# Side-chain swaps in a minibinder against a HicB family antitoxin

The starting design was a 70-residue helical minibinder, set against a type II toxin-antitoxin system HicB family antitoxin from the Patescibacteria group.

Target sequence: MPRQRIQFNLPVSILKEGKVFVAYSPAIDISTVGETFEEVQQRFEEAANIFFEETIEHQTFEEALLELGWQKENKRLVPPIVISNQTKLFSLSHDAPTPHA

Starting design: NPPATKAEQRRRRFTAQTKASLALPEGEKTGDVPLAARQVHQVLEDNPVDELTRRIILRLLEAFQERMAA

Here is the predicted structure of the unmutated complex.
Amino acid sequence: MPRQRIQFNLPVSILKEGKVFVAYSPAIDISTVGETFEEVQQRFEEAANIFFEETIEHQTFEEALLELGWQKENKRLVPPIVISNQTKLFSLSHDAPTPHA
Amino acid sequence: NPPATKAEQRRRRFTAQTKASLALPEGEKTGDVPLAARQVHQVLEDNPVDELTRRIILRLLEAFQERMAA
């Protein structure tokens, strides 16, 4: 008999901070750091897999996700969803040089 | 101590995870596995987190140690 498969998509943001990349998923509250875009993705996948393995093994999967903002709808867990991704302009008025003019 | 708020828990997890994660690329470059392990344990001591997060960080360290021993 085939094994039951659980599949879902997670929001993941990857930021470059100087010479390093930071990956973060607010849905499972997992973050990792890598020196390249490829490395940080690989480290994130490893950490995320461990998150799911640990919560399944300890039978805390539903409890952990509900604490992280997932909702239970019709006996299904629904992750937080990305409504918007924006870059907003902020302007400051003072004597110091502007950071990103 | 009162229980941490959800916002505090997320901040603590982010801090501990990113600081612990930084130690592993450096350990891979230098090959200094004992130092990387001490750094990860120090991060966990300085940045208390829930038990699940602690286990995830420690399992990532174990995977790193296994890769370096191979």
């Amino acid at each position: 008999m085939p094994r039951q498969r659980i599949q879902f998509n997670l929001p993941v943001s990857i930021l470059k901070e100087g010479k390093v990349f930071v990956a973060y998923s607010p849905a499972i509250d997992i973050s990792t750091v890598g020196e390249t875009f490829e490395e940080v993705q690989q480290r994130f996948e490893e950490a995320a897999n461990i998150f799911f393995e640990e919560t399944i093994e300890h039978q805390t999967f539903e409890e952990a996700l509900l604490e992280l903002g997932w909702q239970k709808e019709n006996k299904r867990l629904v992750p937080p969803i990305v409504i918007s991704n924006q870059t907003k302009l902020f302007s400051l008025s003072h004597d110091a040089p502007t950071p990103h003019a | 101590n009162p229980p941490a708020t959800k916002a505090e828990q997320r901040r603590r997890r982010f801090t501990a995870q990113t600081k612990a994660s930084l130690a592993l690329p450096e350990g891979e470059k230098t090959g200094d596995v004992p130092l990387a392990a001490r750094q990860v344990h120090q991060v966990l001591e300085d940045n208390p987190v829930d038990e699940l997060t602690r286990r995830i960080i420690l399992r990532l360290l174990e995977a790193f140690q296994e890769r370096m021993a191979a």

Binder helix 1 lay along the target's strands, with arginines beside target D29 and hydrogen bonds to the strand backbone. Binder helix 3 rested on a target helix, covering its hydrophobic I50 and F51 and pairing arginines with its glutamates. All structures and binding outcomes here were computed, not measured.

## Step 1: V43I

V43I was predicted to impair binding and was dropped. Neither side chain at this helix 2 position made steady contact with the target, yet binder R10 lost its hydrogen bonds to the backbone of target P26 and L68. The extra bulk may have acted indirectly, by shifting the binder's helices.

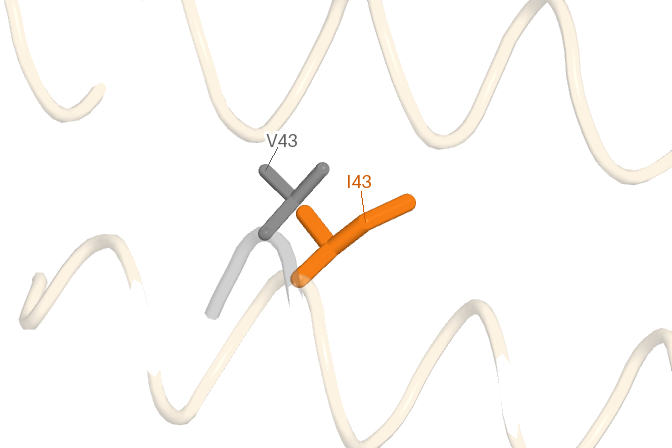
V43I, with the old side chain gray and the new one orange; target residues, blue in close-ups, are too distant to appear here. Throughout, dashed lines are the polar contacts of just the one model drawn; the text follows the consensus of the predictions, so the two can differ.

## Step 2: S21R

S21R scored far below the running best. In helix 1, serine had fitted against target T32 and V33 and hydrogen-bonded to the V33 backbone. With arginine, the binder could not be placed reliably, suggesting too little room for a long side chain.

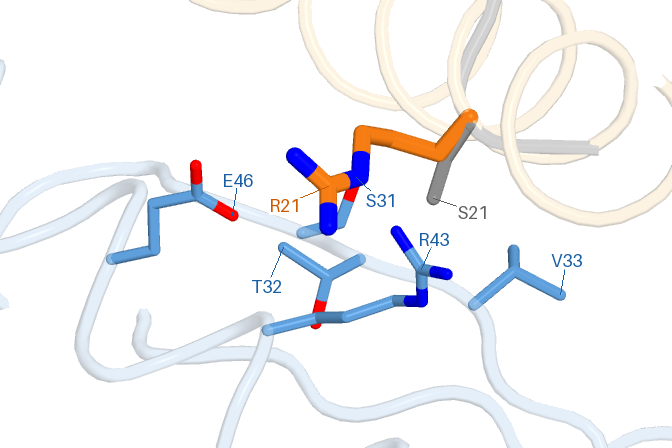
S21R beside target S31, T32, V33, R43 and E46.

## Step 3: S21P

S21P brought a large predicted loss, again leaving the binder's placement uncertain. Proline lacks the hydroxyl that reached target V33, but its tendency to disrupt a helix may have mattered more.

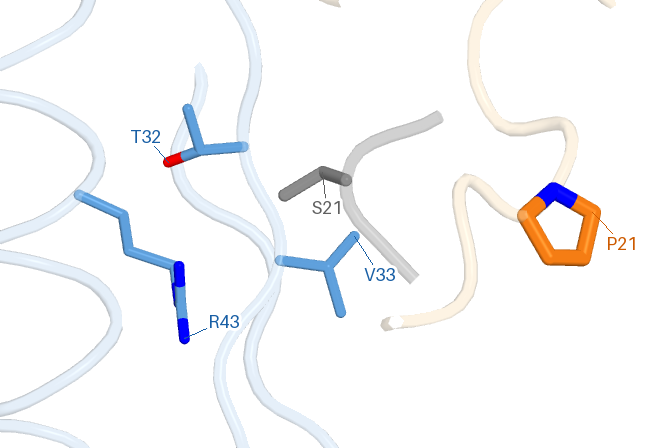
S21P laid onto the earlier design's pose, near target T32, V33 and R43.

## Step 4: L24A

L24A left predicted binding about the same and was not kept. This helix 1 leucine had only grazed target R43, and alanine made no lasting contact, so there was apparently little to lose.

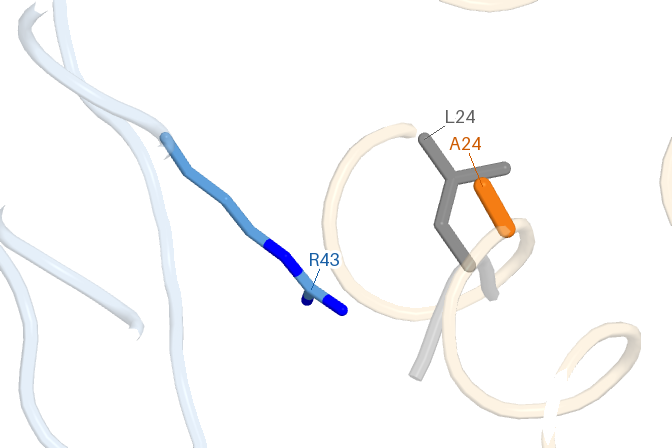
L24A beside target R43.

## Step 5: T18V

T18V was predicted to destabilize the complex. Both side chains met target V33 from helix 1, but binder F14 lost contact with target Y24. Valine replaces threonine's hydroxyl with a methyl group, which may have disturbed the neighboring packing despite the similar shape.

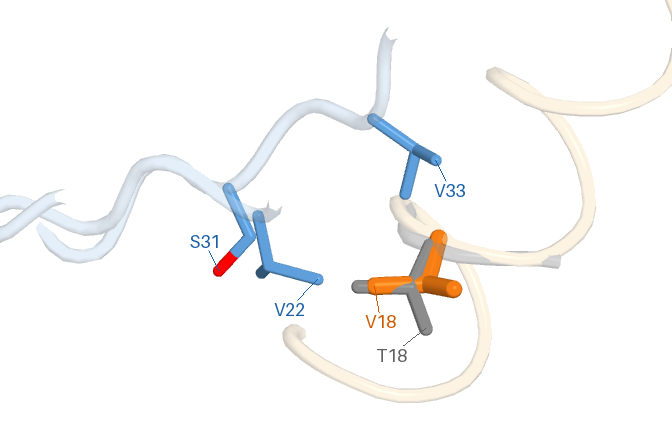
T18V with target V22, S31 and V33.

## Step 6: S21T

S21T scored level with the running best, which stayed unchanged. Threonine preserved the hydrogen bond to the target's V33 backbone and leaned on its T32 and R43. A small side chain that left the helix intact seemed acceptable here.

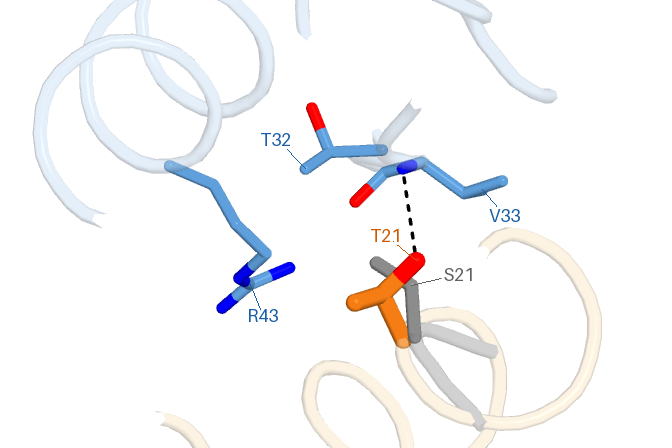
S21T with target T32, V33 and R43.

## Step 7: L22R

L22R was predicted to improve binding and was carried forward. Arginine lay against target V33 from helix 1, as leucine had, so the contacts did not explain the gain. Added positive charge may have suited the target's many acidic residues, although no new salt bridge appeared.

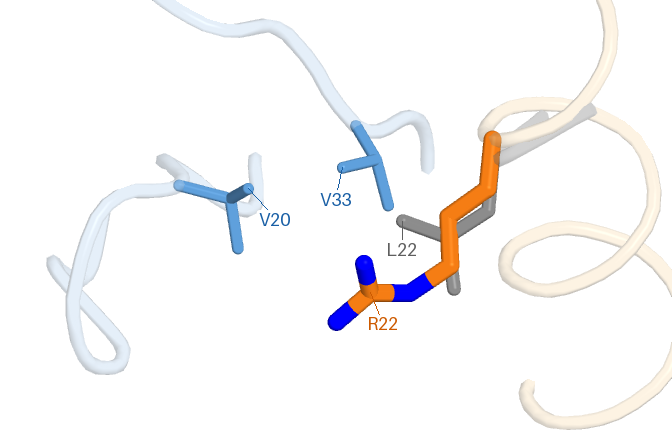
L22R near target V20 and V33.

## Step 8: T18L

T18L scored far below the new running best. Leucine reached target S31 as well as V33, but binder S21 lost its hydrogen bond to the V33 backbone. The larger side chain may have propped helix 1 away from the strand: extra contact need not mean a better fit.

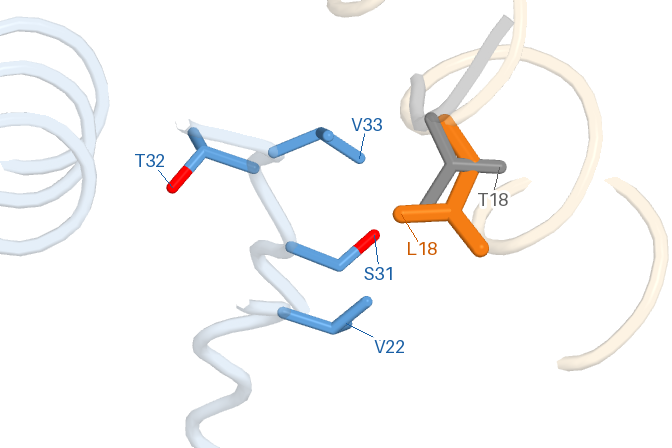
T18L with target V22, S31, T32 and V33.

## Step 9: R59Y

R59Y was predicted to impair binding severely. From helix 3, arginine had rested on target I50 and E54 and formed salt bridges with target E53 and E54. Tyrosine retained only the I50 contact, suggesting that a neutral ring could not replace a flexible, charged side chain.

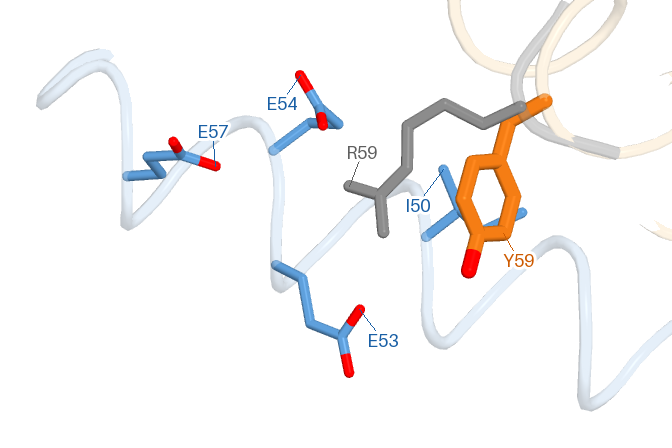
R59Y facing target I50, E53, E54 and E57.

## Step 10: R13H

R13H made little predicted difference and was set aside. In helix 1, a hydrogen bond replaced the salt bridge to target D29, and binder R10 also lost its bridge to that aspartate. A polar contact there apparently could stand in for charge pairing.

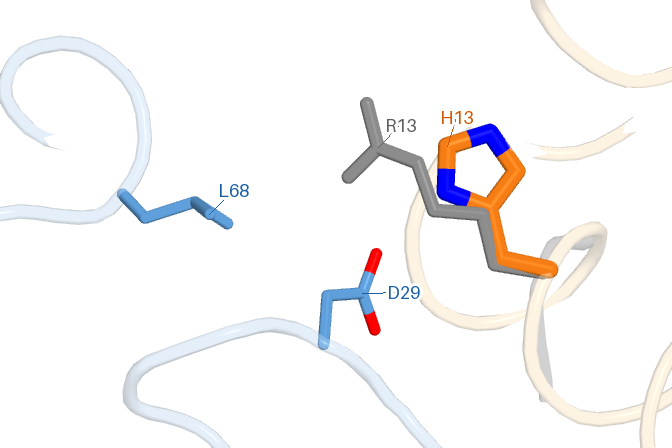
R13H near target D29 and L68.

## Step 11: L52T

L52T produced a predicted loss. The helix 3 leucine had nestled against target F51 and T55, whereas threonine only brushed target T55 and T60. Being shorter and more polar, it probably covered this hydrophobic patch less well.

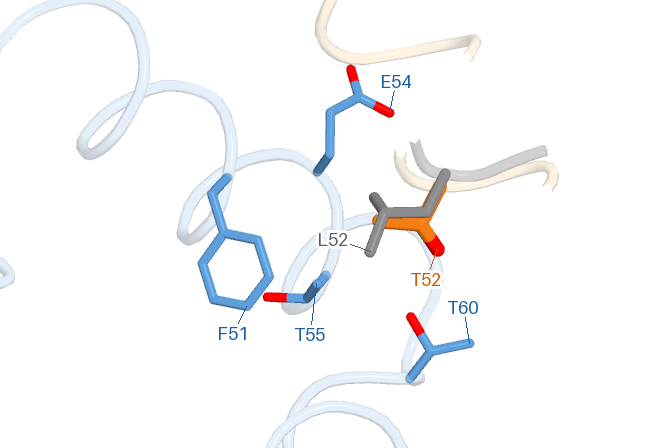
L52T with target F51, E54, T55 and T60.

## Step 12: R10K

R10K scored below the running best. From helix 1, arginine had hydrogen-bonded to the target's Y24 and the backbone of its P26 and L68, while pairing with its D29. Lysine merely skimmed D29. Since the charge was conserved, the reach and hydrogen bonding of arginine's broad guanidinium group probably mattered.

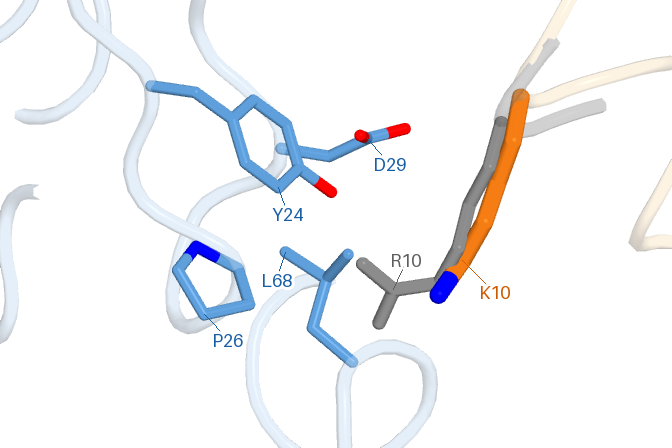
R10K with target Y24, P26, D29 and L68.

## Step 13: L52E

L52E was predicted to destabilize the complex greatly. No reliable arrangement emerged, so the new contacts were unknown. A negative charge would plausibly be unwelcome where leucine had covered target F51, close to the target's acidic E54.

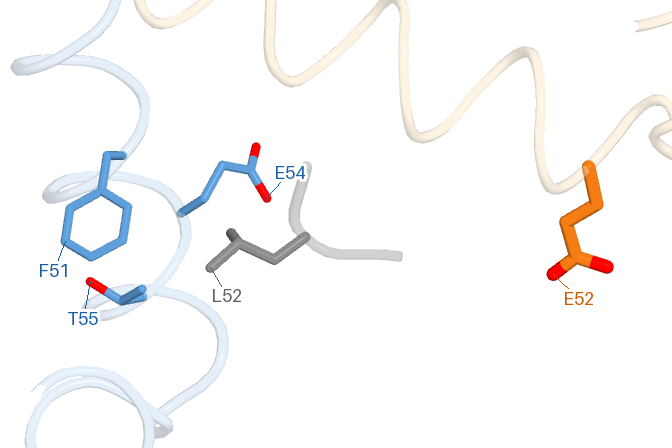
L52E laid onto the earlier design's pose, near target F51, E54 and T55.

## Step 14: S21A/P25I/T53M

S21A/P25I/T53M gave a predicted gain, and all three swaps joined L22R in the running best. In helix 1, A21 gave up the hydrogen bond to target V33 and touched the strand only lightly. Binder P25 had been lying against target E39 and R43, while I25 settled on target V33, E35 and R43. Binder R22 lost its contact with target V33. In helix 3, M53 just reached target D29 and I30, where threonine had had no steady partner.

Isoleucine may have improved packing, and removing proline may have steadied the helix, but no swap was tested alone. The serine hydrogen bond was evidently dispensable in this combination.

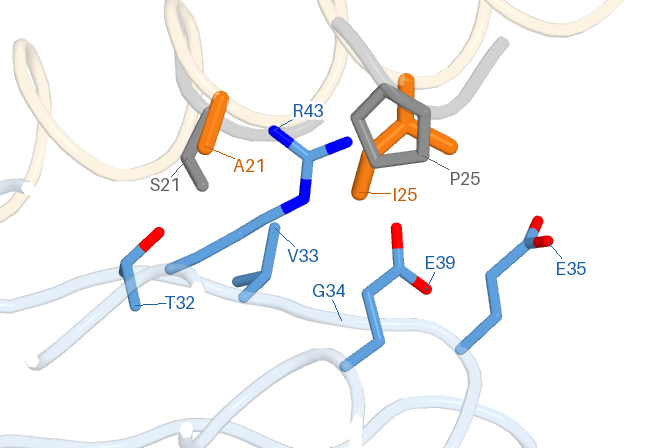
P25I and S21A with target T32, V33, G34, E35, E39 and R43.

## Step 15: Q17I

Q17I scored about even with the new running best and was not adopted. The helix 1 glutamine had hydrogen-bonded to the backbone of target D29 and S31; isoleucine simply rested on S31. New packing between binder T18 and target T32 may have helped compensate.

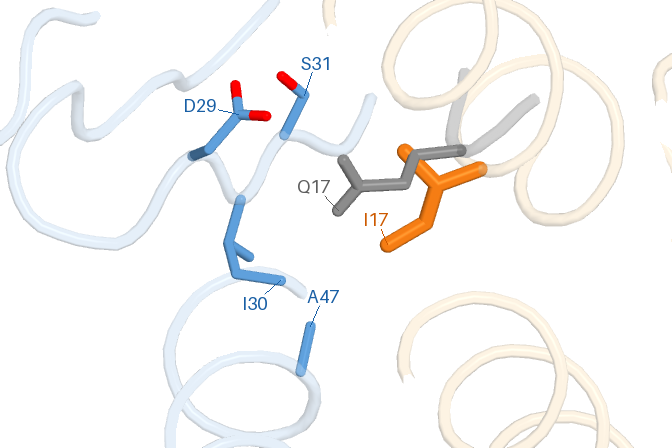
Q17I with target D29, I30, S31 and A47.

## Step 16: I56V

I56V was predicted to leave binding much as it was, so isoleucine stayed. The shorter helix 3 side chain lost target I30 but still met target I50 and F51, presumably the more important partners.

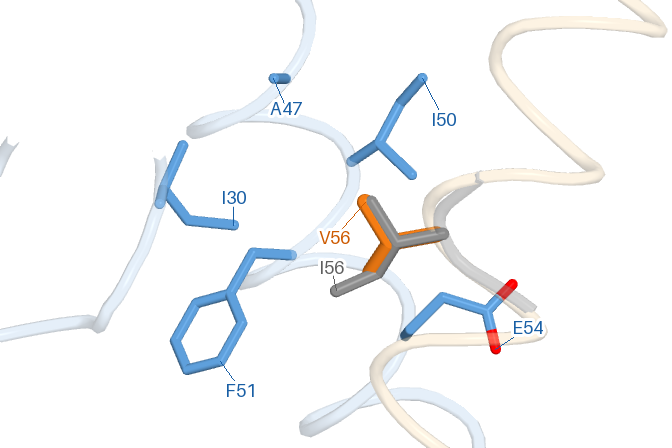
I56V with target I30, A47, I50, F51 and E54.

## Step 17: R13I/R59M/R67M

R13I/R59M/R67M was predicted to impair binding. Binder I13 still touched target D29, and binder M59 still met target I50 and E54, while M67 in helix 3 had no steady partner. Their salt bridges to target D29, E53, E54 and E46 were gone. Removing so much positive charge opposite an acidic surface was the likely cost, though no single swap could be blamed.

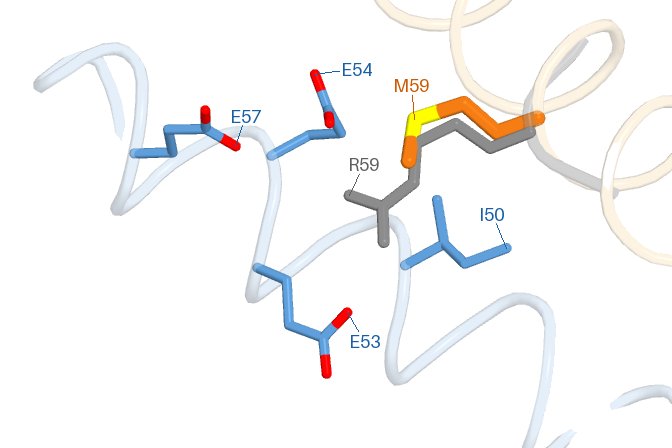
R59M facing target I50, E53, E54 and E57.

## Step 18: R10H/A63S/R67L

R10H/A63S/R67L yielded no clear predicted change and was not retained. Binder H10 replaced arginine's network with a hydrogen bond to target D29. In helix 3, L67 lost the salt bridge to target E46 but also the nearby like charge of target R43, while S63 hydrogen-bonded to E46, which alanine had scarcely reached. These effects may have offset one another.

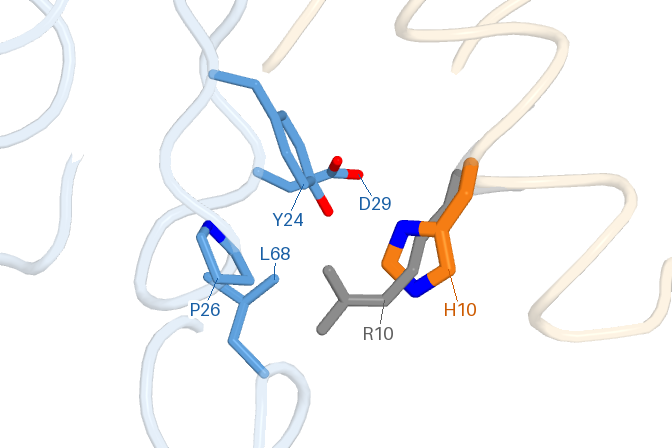
R10H with target Y24, P26, D29 and L68.

## The resulting design

The overall best carried S21A/L22R/P25I/T53M. It scored far above the starting design, and its interface was predicted with confidence.

Final design: NPPATKAEQRRRRFTAQTKAARALIEGEKTGDVPLAARQVHQVLEDNPVDELMRRIILRLLEAFQERMAA

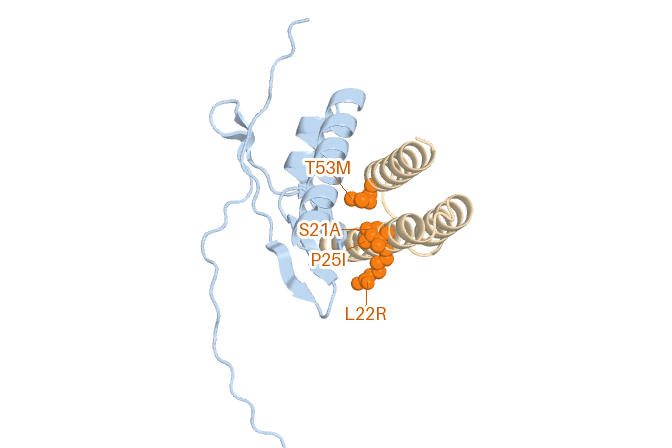
The final complex, with the target pale blue, the binder pale orange and side chains that differ from the start as orange spheres.

## What this target wants from a binder

Along the target's strands, the predictions favored a close-fitting helix 1, with threonine over valine or leucine at binder position 18 and a small residue at 21. They preferred arginine to lysine at position 10, beside target Y24 and D29, and arginine to leucine at 22. Binder I25 was favored as part of a combination with A21 and M53. Binder positions 13, 17 and 24 tolerated the single swaps tried.

Along the target's helix, the predictions favored hydrophobic cover for its I50 and F51, with leucine at binder position 52 and isoleucine or valine at 56. They also favored arginine at binder position 59, opposite target E53 and E54. They argued against arginine or proline at binder position 21, a short polar or acidic residue at 52, tyrosine at 59, and stripping several arginines from the face that met this acidic target.